# Reading a minibinder's interface with a HigA antitoxin

The target is a HigA family addiction module antitoxin from an unclassified Terasakiella, or possibly one domain of that protein.

Target sequence: MTQDIIRREDLHKIDFSDICDGGTLVPVHPGEIILEDFLKPLDMTPYRLAKELHVPVNRMTAIVNGERAVTVDTGMRLSKFFGTTVEFWLRLQNAYDMSVTKVDLSKITPCNETAIQ

The site runs from a short helix near the target's N-terminus, along an extended loop, to a helical surface with both hydrophobic and charged side chains. The binder is a largely helical miniprotein of 93 residues.

Starting design: MKLKFSAESIVELIDNLMELAKEDGNNFPEKAYYKRQIKRLFESADSKIDKELKEKLEKLLESASNPEVSSEEFADDAVENILELLAQLKKKQ

Predicted structure:
Amino acid sequence: MTQDIIRREDLHKIDFSDICDGGTLVPVHPGEIILEDFLKPLDMTPYRLAKELHVPVNRMTAIVNGERAVTVDTGMRLSKFFGTTVEFWLRLQNAYDMSVTKVDLSKITPCNETAIQ
Amino acid sequence: MKLKFSAESIVELIDNLMELAKEDGNNFPEKAYYKRQIKRLFESADSKIDKELKEKLEKLLESASNPEVSSEEFADDAVENILELLAQLKKKQ
Repeated sequence: MTQDIIRREDLHKIDFSDICDGGTLVPVHPGEIILEDFLKPLDMTPYRLAKELHVPVNRMTAIVNGERAVTVDTGMRLSKFFGTTVEFWLRLQNAYDMSVTKVDLSKITPCNETAIQ
Repeated sequence: MKLKFSAESIVELIDNLMELAKEDGNNFPEKAYYKRQIKRLFESADSKIDKELKEKLEKLLESASNPEVSSEEFADDAVENILELLAQLKKKQ
């Protein structure tokens, strides 16, 4: 009998390859949040935002296009202008960085497994 | 039609949401981050899900901006909606 409900604890038992095409989970750059959740609701362009923040226009367009990180400097300017905390922008950048960073950890031994000799 | 994500990516999203659910308080930046990923996932399946699930999704996405909705509440609701999405897609193959 086909199950109509998938439970969280049973997820590992189910093969979803028949409904998935093998694409990747696209990481969310803070620039997308700037564009979609702040600029568009305010009918404001990245060009106007750059002017308001007193940053080069090419920096702002690169951030919005996902090509450049939100630094602490830019995060402080965004927080002042939009009325957020600085941490709001920095945590978004951190989440993005964690989602795109790949490190080969296989040569690192956890401290509690290192032989004391 | 198939989702435009790998099965591994969807499981990873669910695992990340489960980790978010363990955090104290309102994690607004993280809710905003995952709101976007969830929106992308459902957009790839938009023609395949029923109206009731679409309405649940809309309420979920609105809750991401609501400071009264904890990270645990948001994440648990998100996982339930994603699981229902998968169930509807498996049924319709």

All structures and effects on binding described here come from computation, and none has been measured. Each round makes one substitution in the baseline, the best design so far.

## 1. A32->Y

Q: Binder A32, in helix 2, rests against target I33. What happens with the much bulkier side chain of A32->Y?

A: The design is expected to be a much stronger binder, and it becomes the baseline. Y32 keeps the contact with target I33 and also reaches D37, F38 and F88. The ring probably fills space that alanine leaves empty, covering hydrophobic surface. Elsewhere, binder E23 gains a salt bridge to target R91 and binder L83 meets target I6, while binder F28 loses its contact with target F88.

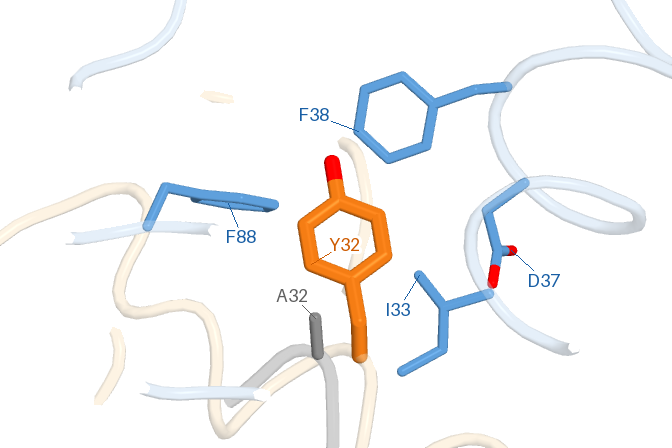
A32->Y with target I33, D37, F38 and F88, showing the old side chain in gray, the new one in orange and target residues in blue. Dashes in these pictures mark polar contacts in a single prediction; the description keeps to bonds found in a majority of the models.

## 2. F28->M

Q: Binder F28, also in helix 2, now only grazes target R91. How does F28->M fare?

A: A stronger binder is expected, so M28 joins the baseline. Methionine lies against target F88, suggesting that a flexible, unbranched chain fits here more easily than a rigid ring. Target R91 also trades its salt bridge with binder E23 for a hydrogen bond with binder N27.

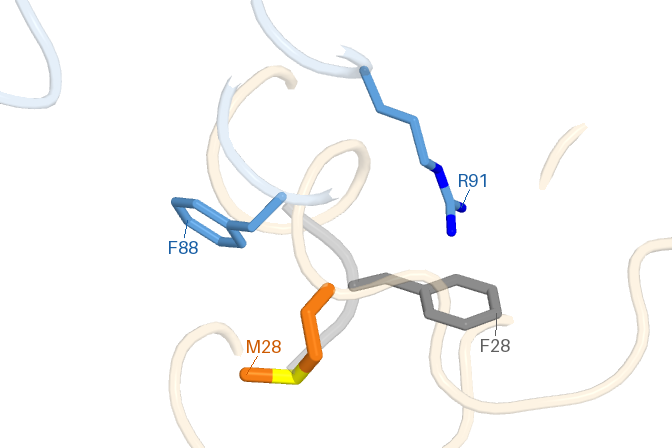
F28->M beside target F88 and R91.

## 3. P29->A

Q: In helix 2, binder P29 sits against target F88, R91 and L92. What does removing its ring with P29->A do?

A: Predicted binding is about the same, and the baseline keeps proline. Alanine touches the same residues, so a small nonpolar side chain appears sufficient.

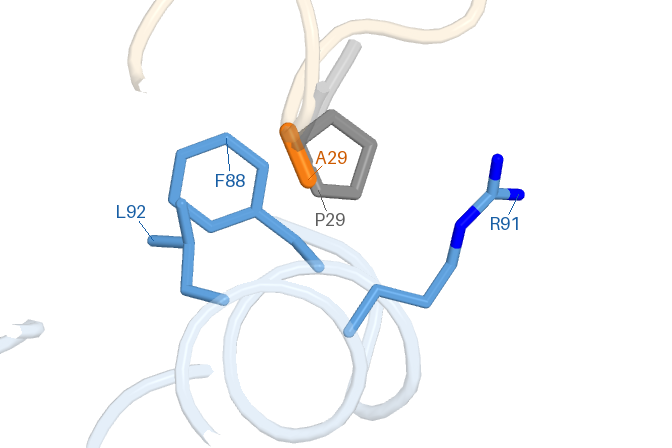
P29->A with target F88, R91 and L92.

## 4. F5->Y

Q: Binder F5, in the N-terminal loop, hydrogen-bonds through its backbone to target D21 and touches L25. Does the hydroxyl added by F5->Y matter?

A: This variant is expected to be neither a stronger nor a weaker binder, and F5 stays. Tyrosine contacts target T24, L25 and V26 but lacks the bonds to D21, so gains and losses may cancel.

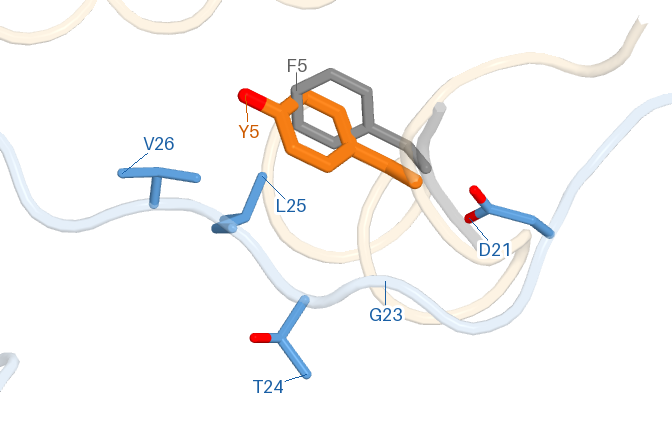
F5->Y near target D21, T24, L25 and V26.

## 5. E30->M

Q: Binder E30, in helix 2, forms a salt bridge with target R91. What follows when E30->M removes the charge?

A: The result is expected to be a stronger binder and is carried forward as the baseline. M30 settles against target A95, and binder Y33 gains contact with target L92, although binder N27 loses its hydrogen bond to target R91. Burying nonpolar surface is probably worth more here than the ion pair, whose partners can also be satisfied by water.

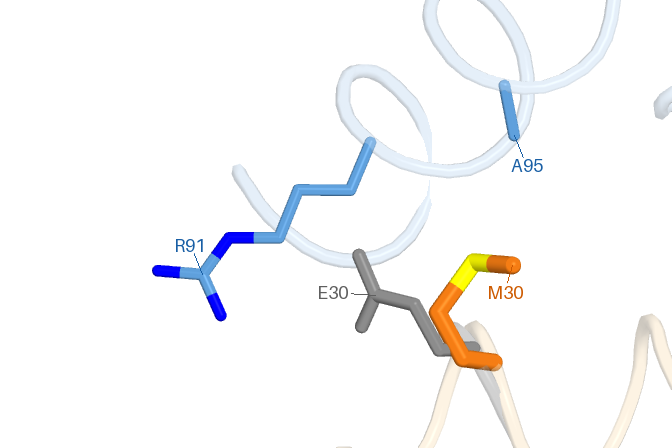
E30->M with target R91 and A95.

## 6. K2->R

Q: Binder loop residue K2 hydrogen-bonds to the backbone of target S17 and lies along D18, I19 and C20. What comes of K2->R, which keeps the positive charge?

A: Expected binding hardly moves, so lysine remains. Arginine retains all of these contacts except target D18, suggesting that it does much the same job. Elsewhere, the salt bridge from binder K91 to target D4 disappears.

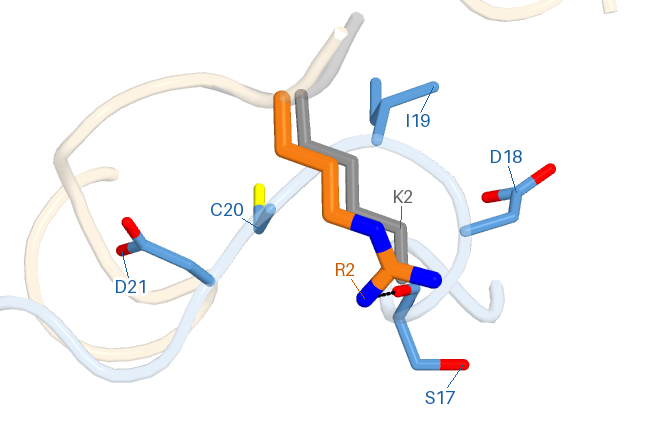
K2->R along target S17 to D21.

## 7. L3->I

Q: Next in that loop, binder L3 pairs its backbone with those of target I19 and D21 and touches C20. Does shifting the side chain's branch point with L3->I change anything?

A: A comparable binder is expected, and the baseline stands. Isoleucine preserves these contacts, probably because the pairing relies on main-chain atoms. Binder S9 loses its hydrogen bonds to target G23 and L25 without evident cost.

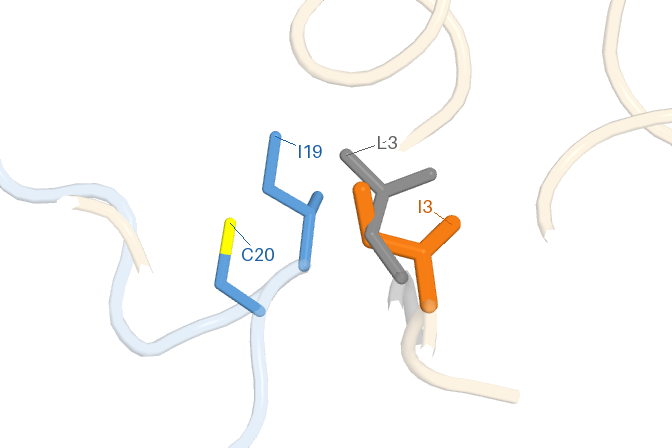
L3->I beside target I19 and C20.

## 8. N27->D

Q: Binder N27, in the loop before helix 2, currently has no consistent contact with the target. What does a negative charge from N27->D bring?

A: It leaves predicted strength essentially level and is not adopted. D27 forms a salt bridge with target R91, which binder M30 now also touches. The cost of stripping water from the charges may offset their attraction.

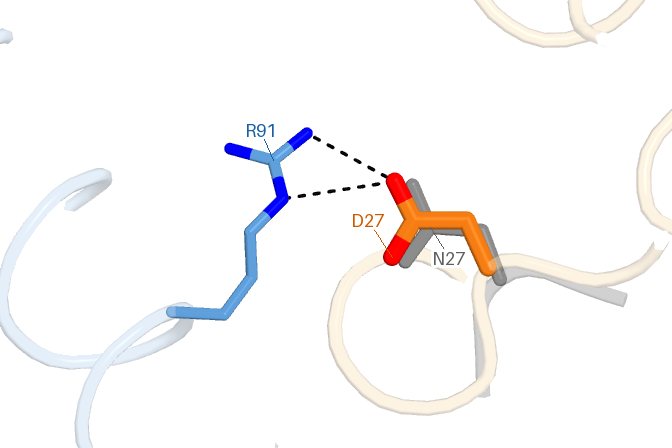
N27->D with target R91.

## 9. K91->R

Q: The binder's K91, in helix 4, makes a salt bridge with target D4. How does K91->R compare?

A: The two designs are expected to bind about equally well, so lysine stays. Arginine hydrogen-bonds to the backbone of target D4 instead, apparently exchanging one modest polar contact for another.

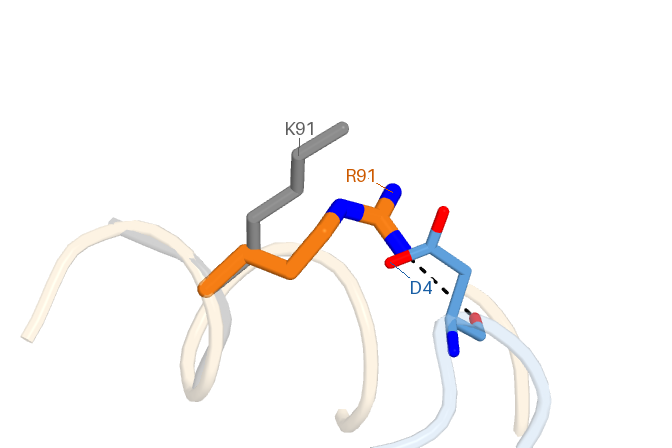
Binder K91->R beside target D4.

## 10. F5->Y

Q: With M30 in the baseline, binder F5 still pairs with the backbone of target D21 and touches L25. What does F5->Y do in this setting?

A: Again, a similar binder is expected, and phenylalanine is retained. This time tyrosine keeps both contacts, adds backbone hydrogen bonding to target D21 and reaches T24. The additions seem to count for little.

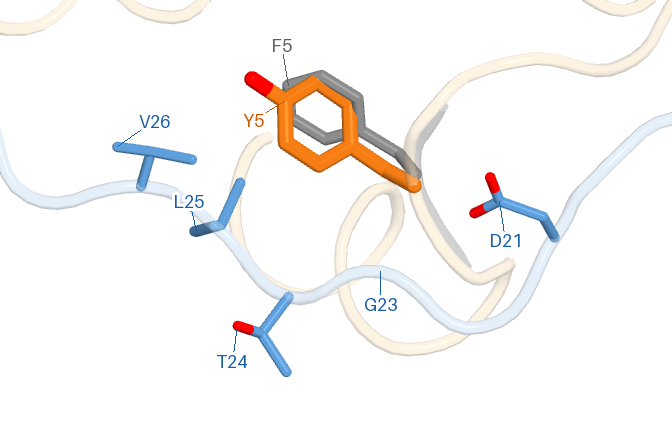
F5->Y with target D21 and G23 to V26.

## 11. K4->L

Q: Binder loop residue K4 only brushes target D21, G23 and T24. What is the effect of making it hydrophobic with K4->L?

A: No appreciable change in binding is predicted, and K4 remains. Leucine merely skims target D21 and G23, so it probably finds little surface to bury. Binder R40 also loses its hydrogen bond to target V26 and its salt bridge to target E32.

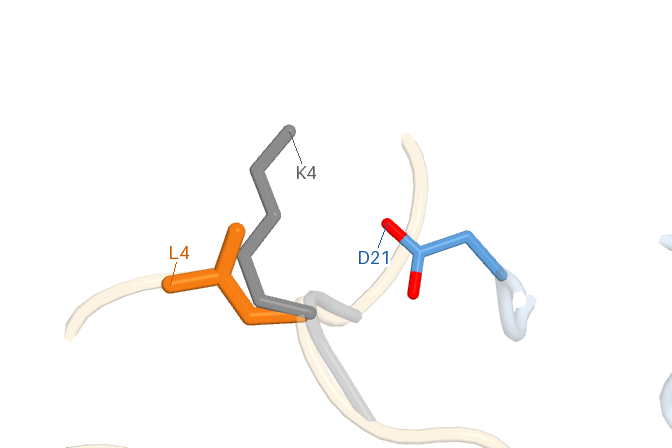
K4->L near target D21.

## 12. Q93->N

Q: At the binder's C-terminus, Q93 leans on target D18 and I19. What happens when Q93->N shortens it?

A: The variant is expected to be about as strong a binder as the baseline, which keeps glutamine. Asparagine still touches target I19 and hydrogen-bonds to the backbone of D18. A chain end may be mobile enough to accommodate either length.

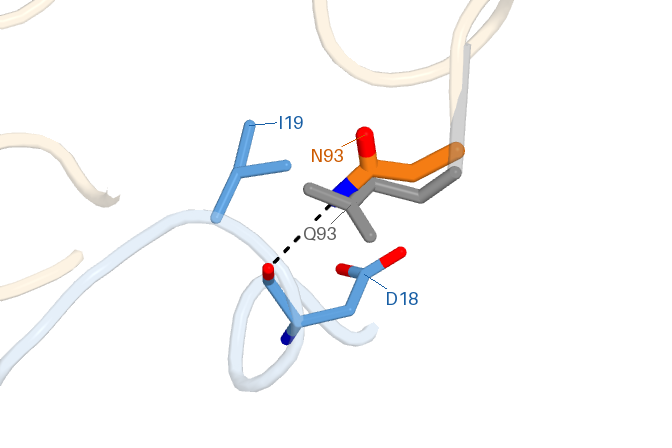
Q93->N with target D18 and I19.

## 13. K2->Q

Q: Binder K2 bonds to the backbone of target S17 and contacts D18, I19 and C20. How does the uncharged alternative, K2->Q, fare?

A: Predicted binding holds steady, and the baseline is unchanged. Glutamine touches only target I19, and binder L13 loses contact with target L25. Together with round 6, this suggests that lysine's additional contacts contribute little.

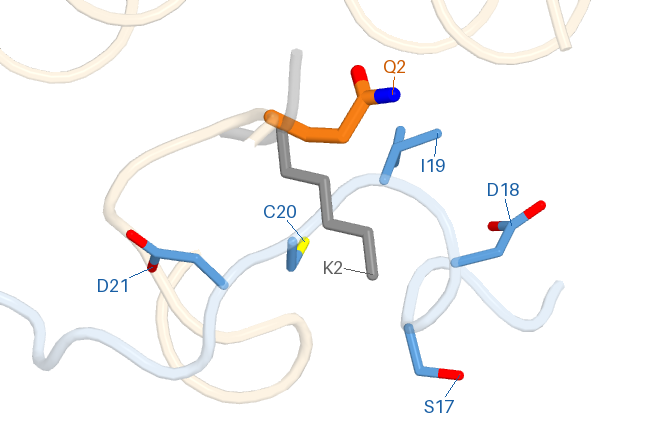
K2->Q beside target S17 to D21.

## 14. P29->A

Q: Binder P29 still meets target F88, R91 and L92, but now has M30 as its neighbor. Does P29->A behave differently here?

A: As before, the design is expected to be an equivalent binder, and proline stays. Alanine again keeps the same contacts, supporting the idea that the ring is optional.

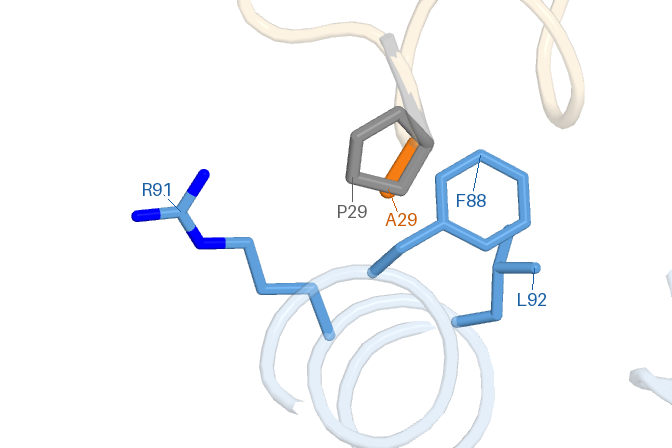
P29->A against target F88, R91 and L92.

## 15. R40->K

Q: Binder R40, in helix 2, touches target V26, hydrogen-bonds to its backbone and forms a salt bridge with target E32. What does R40->K do?

A: Neither a stronger nor a weaker binder is expected, so arginine is kept. Lysine loses the hydrogen bond but preserves the packing and salt bridge, which may be enough. Meanwhile, binder F5 gains contact with target V26, and binder L13 parts from target L25.

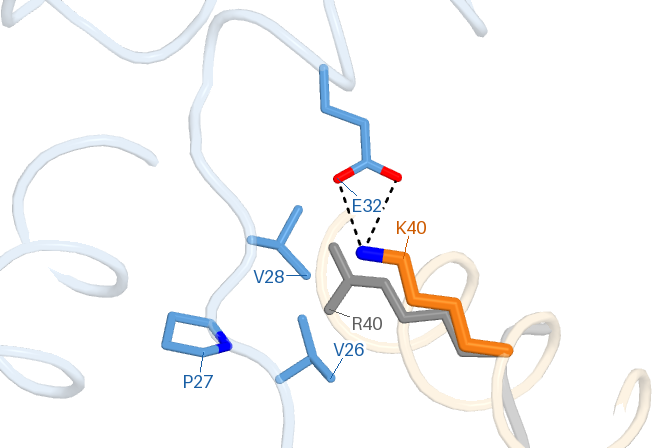
R40->K with target V26, P27, V28 and E32.

## 16. A7->L

Q: In helix 1, binder A7 touches target F16. What comes of enlarging it with A7->L?

A: Binding is expected to stay much as it is, and alanine remains. Leucine still contacts only target F16, so its bulk apparently finds no new partner. Binder F5 gains a backbone hydrogen bond to target D21, while binder K91 loses its salt bridge to target D4.

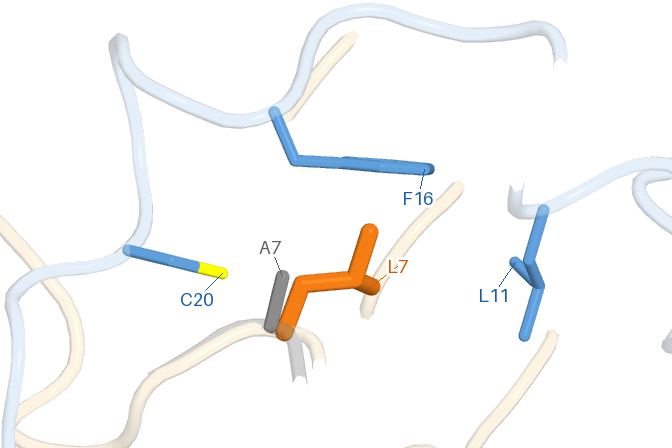
A7->L near target L11, F16 and C20.

## 17. M28->E

Q: Binder M28 lies against target F88. What happens when M28->E places a charge there?

A: The design is expected to be a similarly strong binder, and the baseline keeps methionine. Glutamate also contacts target F88, though binder Y33 loses touch with target L92. Methionine and glutamate are both flexible and unbranched, unlike phenylalanine, so shape may matter more than polarity here.

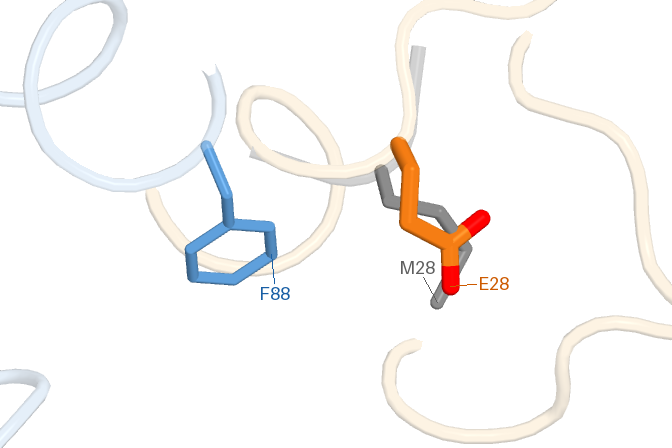
M28->E beside target F88.

## 18. A87->L

Q: Binder A87, in helix 4, rests on target I6. How does the longer reach of A87->L play out?

A: It makes little difference to predicted binding and is set aside. Leucine touches target D4 as well as I6, while binder K91 loses its salt bridge to that aspartate, perhaps an even trade.

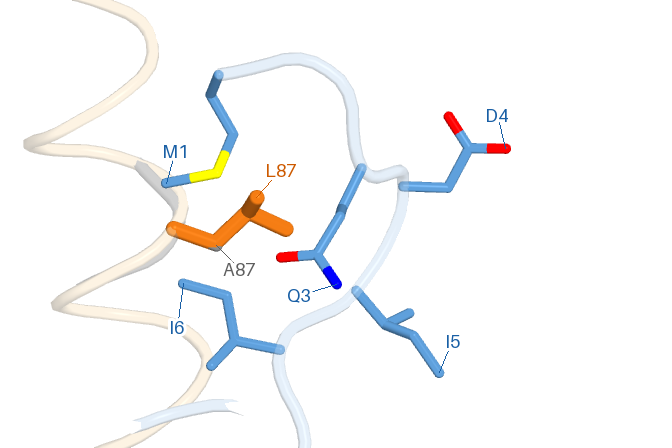
A87->L near target Q3, D4, I5 and I6.

## 19. S9->Y

Q: Binder S9, in helix 1, hydrogen-bonds to the backbones of target G23 and L25 and touches T24 and L25. What does S9->Y, with its hydroxyl on a ring, do?

A: This design is expected to be a weaker binder, so serine stays. Tyrosine still touches target T24 and L25 but loses the hydrogen bonds. Binder E12 and L13 also lose contact with target L25, and binder Y33 loses its bond to the backbone of target V28. Since S9's bonds vanish without evident cost in round 7, the likelier cause is the bulky ring disturbing the surrounding fit.

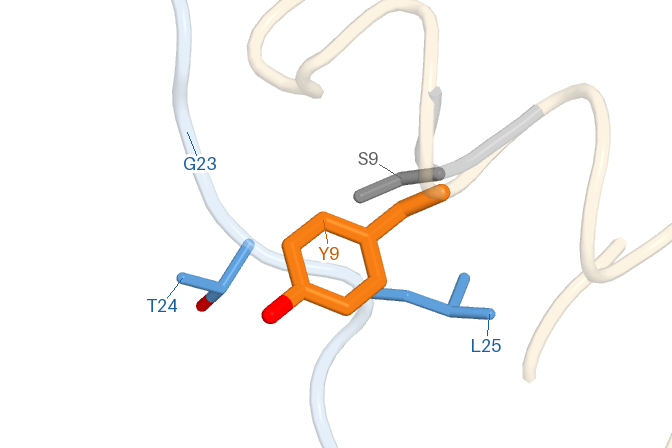
S9->Y with target G23, T24 and L25.

## The resulting design

The best design carries A32->Y, F28->M and E30->M, all in helix 2. It is expected to be a much stronger binder than the starting design, and its interface is predicted with confidence.

Final sequence: MKLKFSAESIVELIDNLMELAKEDGNNMPMKYYYKRQIKRLFESADSKIDKELKEKLEKLLESASNPEVSSEEFADDAVENILELLAQLKKKQ

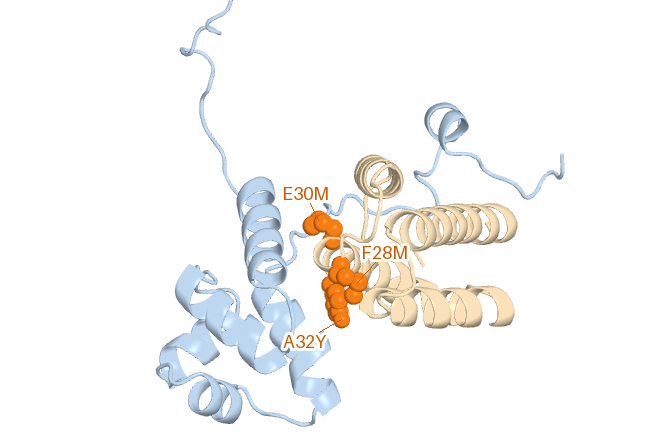
The whole final complex, with the target in pale blue, the binder in pale orange and side chains that differ from the start as orange spheres.

## What this target wants from a binder

The predictions chiefly favor fuller packing between binder helix 2 and the target patch of I33, F38, F88, L92 and A95. Tyrosine at binder position 32 brings the largest gain. Position 30 prefers methionine to glutamate, position 28 suits a flexible chain that reaches target F88, and position 29 accepts proline or alanine. Nearby, binder Y33 lies on target V28, L92 and A95, while binder K35, R36 and R40 complement the acidic target residues D37 and E32. Of these, only position 40 is varied, and lysine serves about equally well.

The binder's N-terminal segment holds the target's extended loop through backbone pairing at binder positions 3, 5 and 6. In helix 4, nonpolar L83, L86, A87 and L89 cover target I6, L11, F16 and I19. The substitutions tried in these regions bring no predicted gain, nor does an added salt bridge to target R91.

The predictions therefore favor preserving those contacts, keeping a small residue such as serine at binder position 9, and avoiding a bulky ring there or, once Y32 is present, at position 28.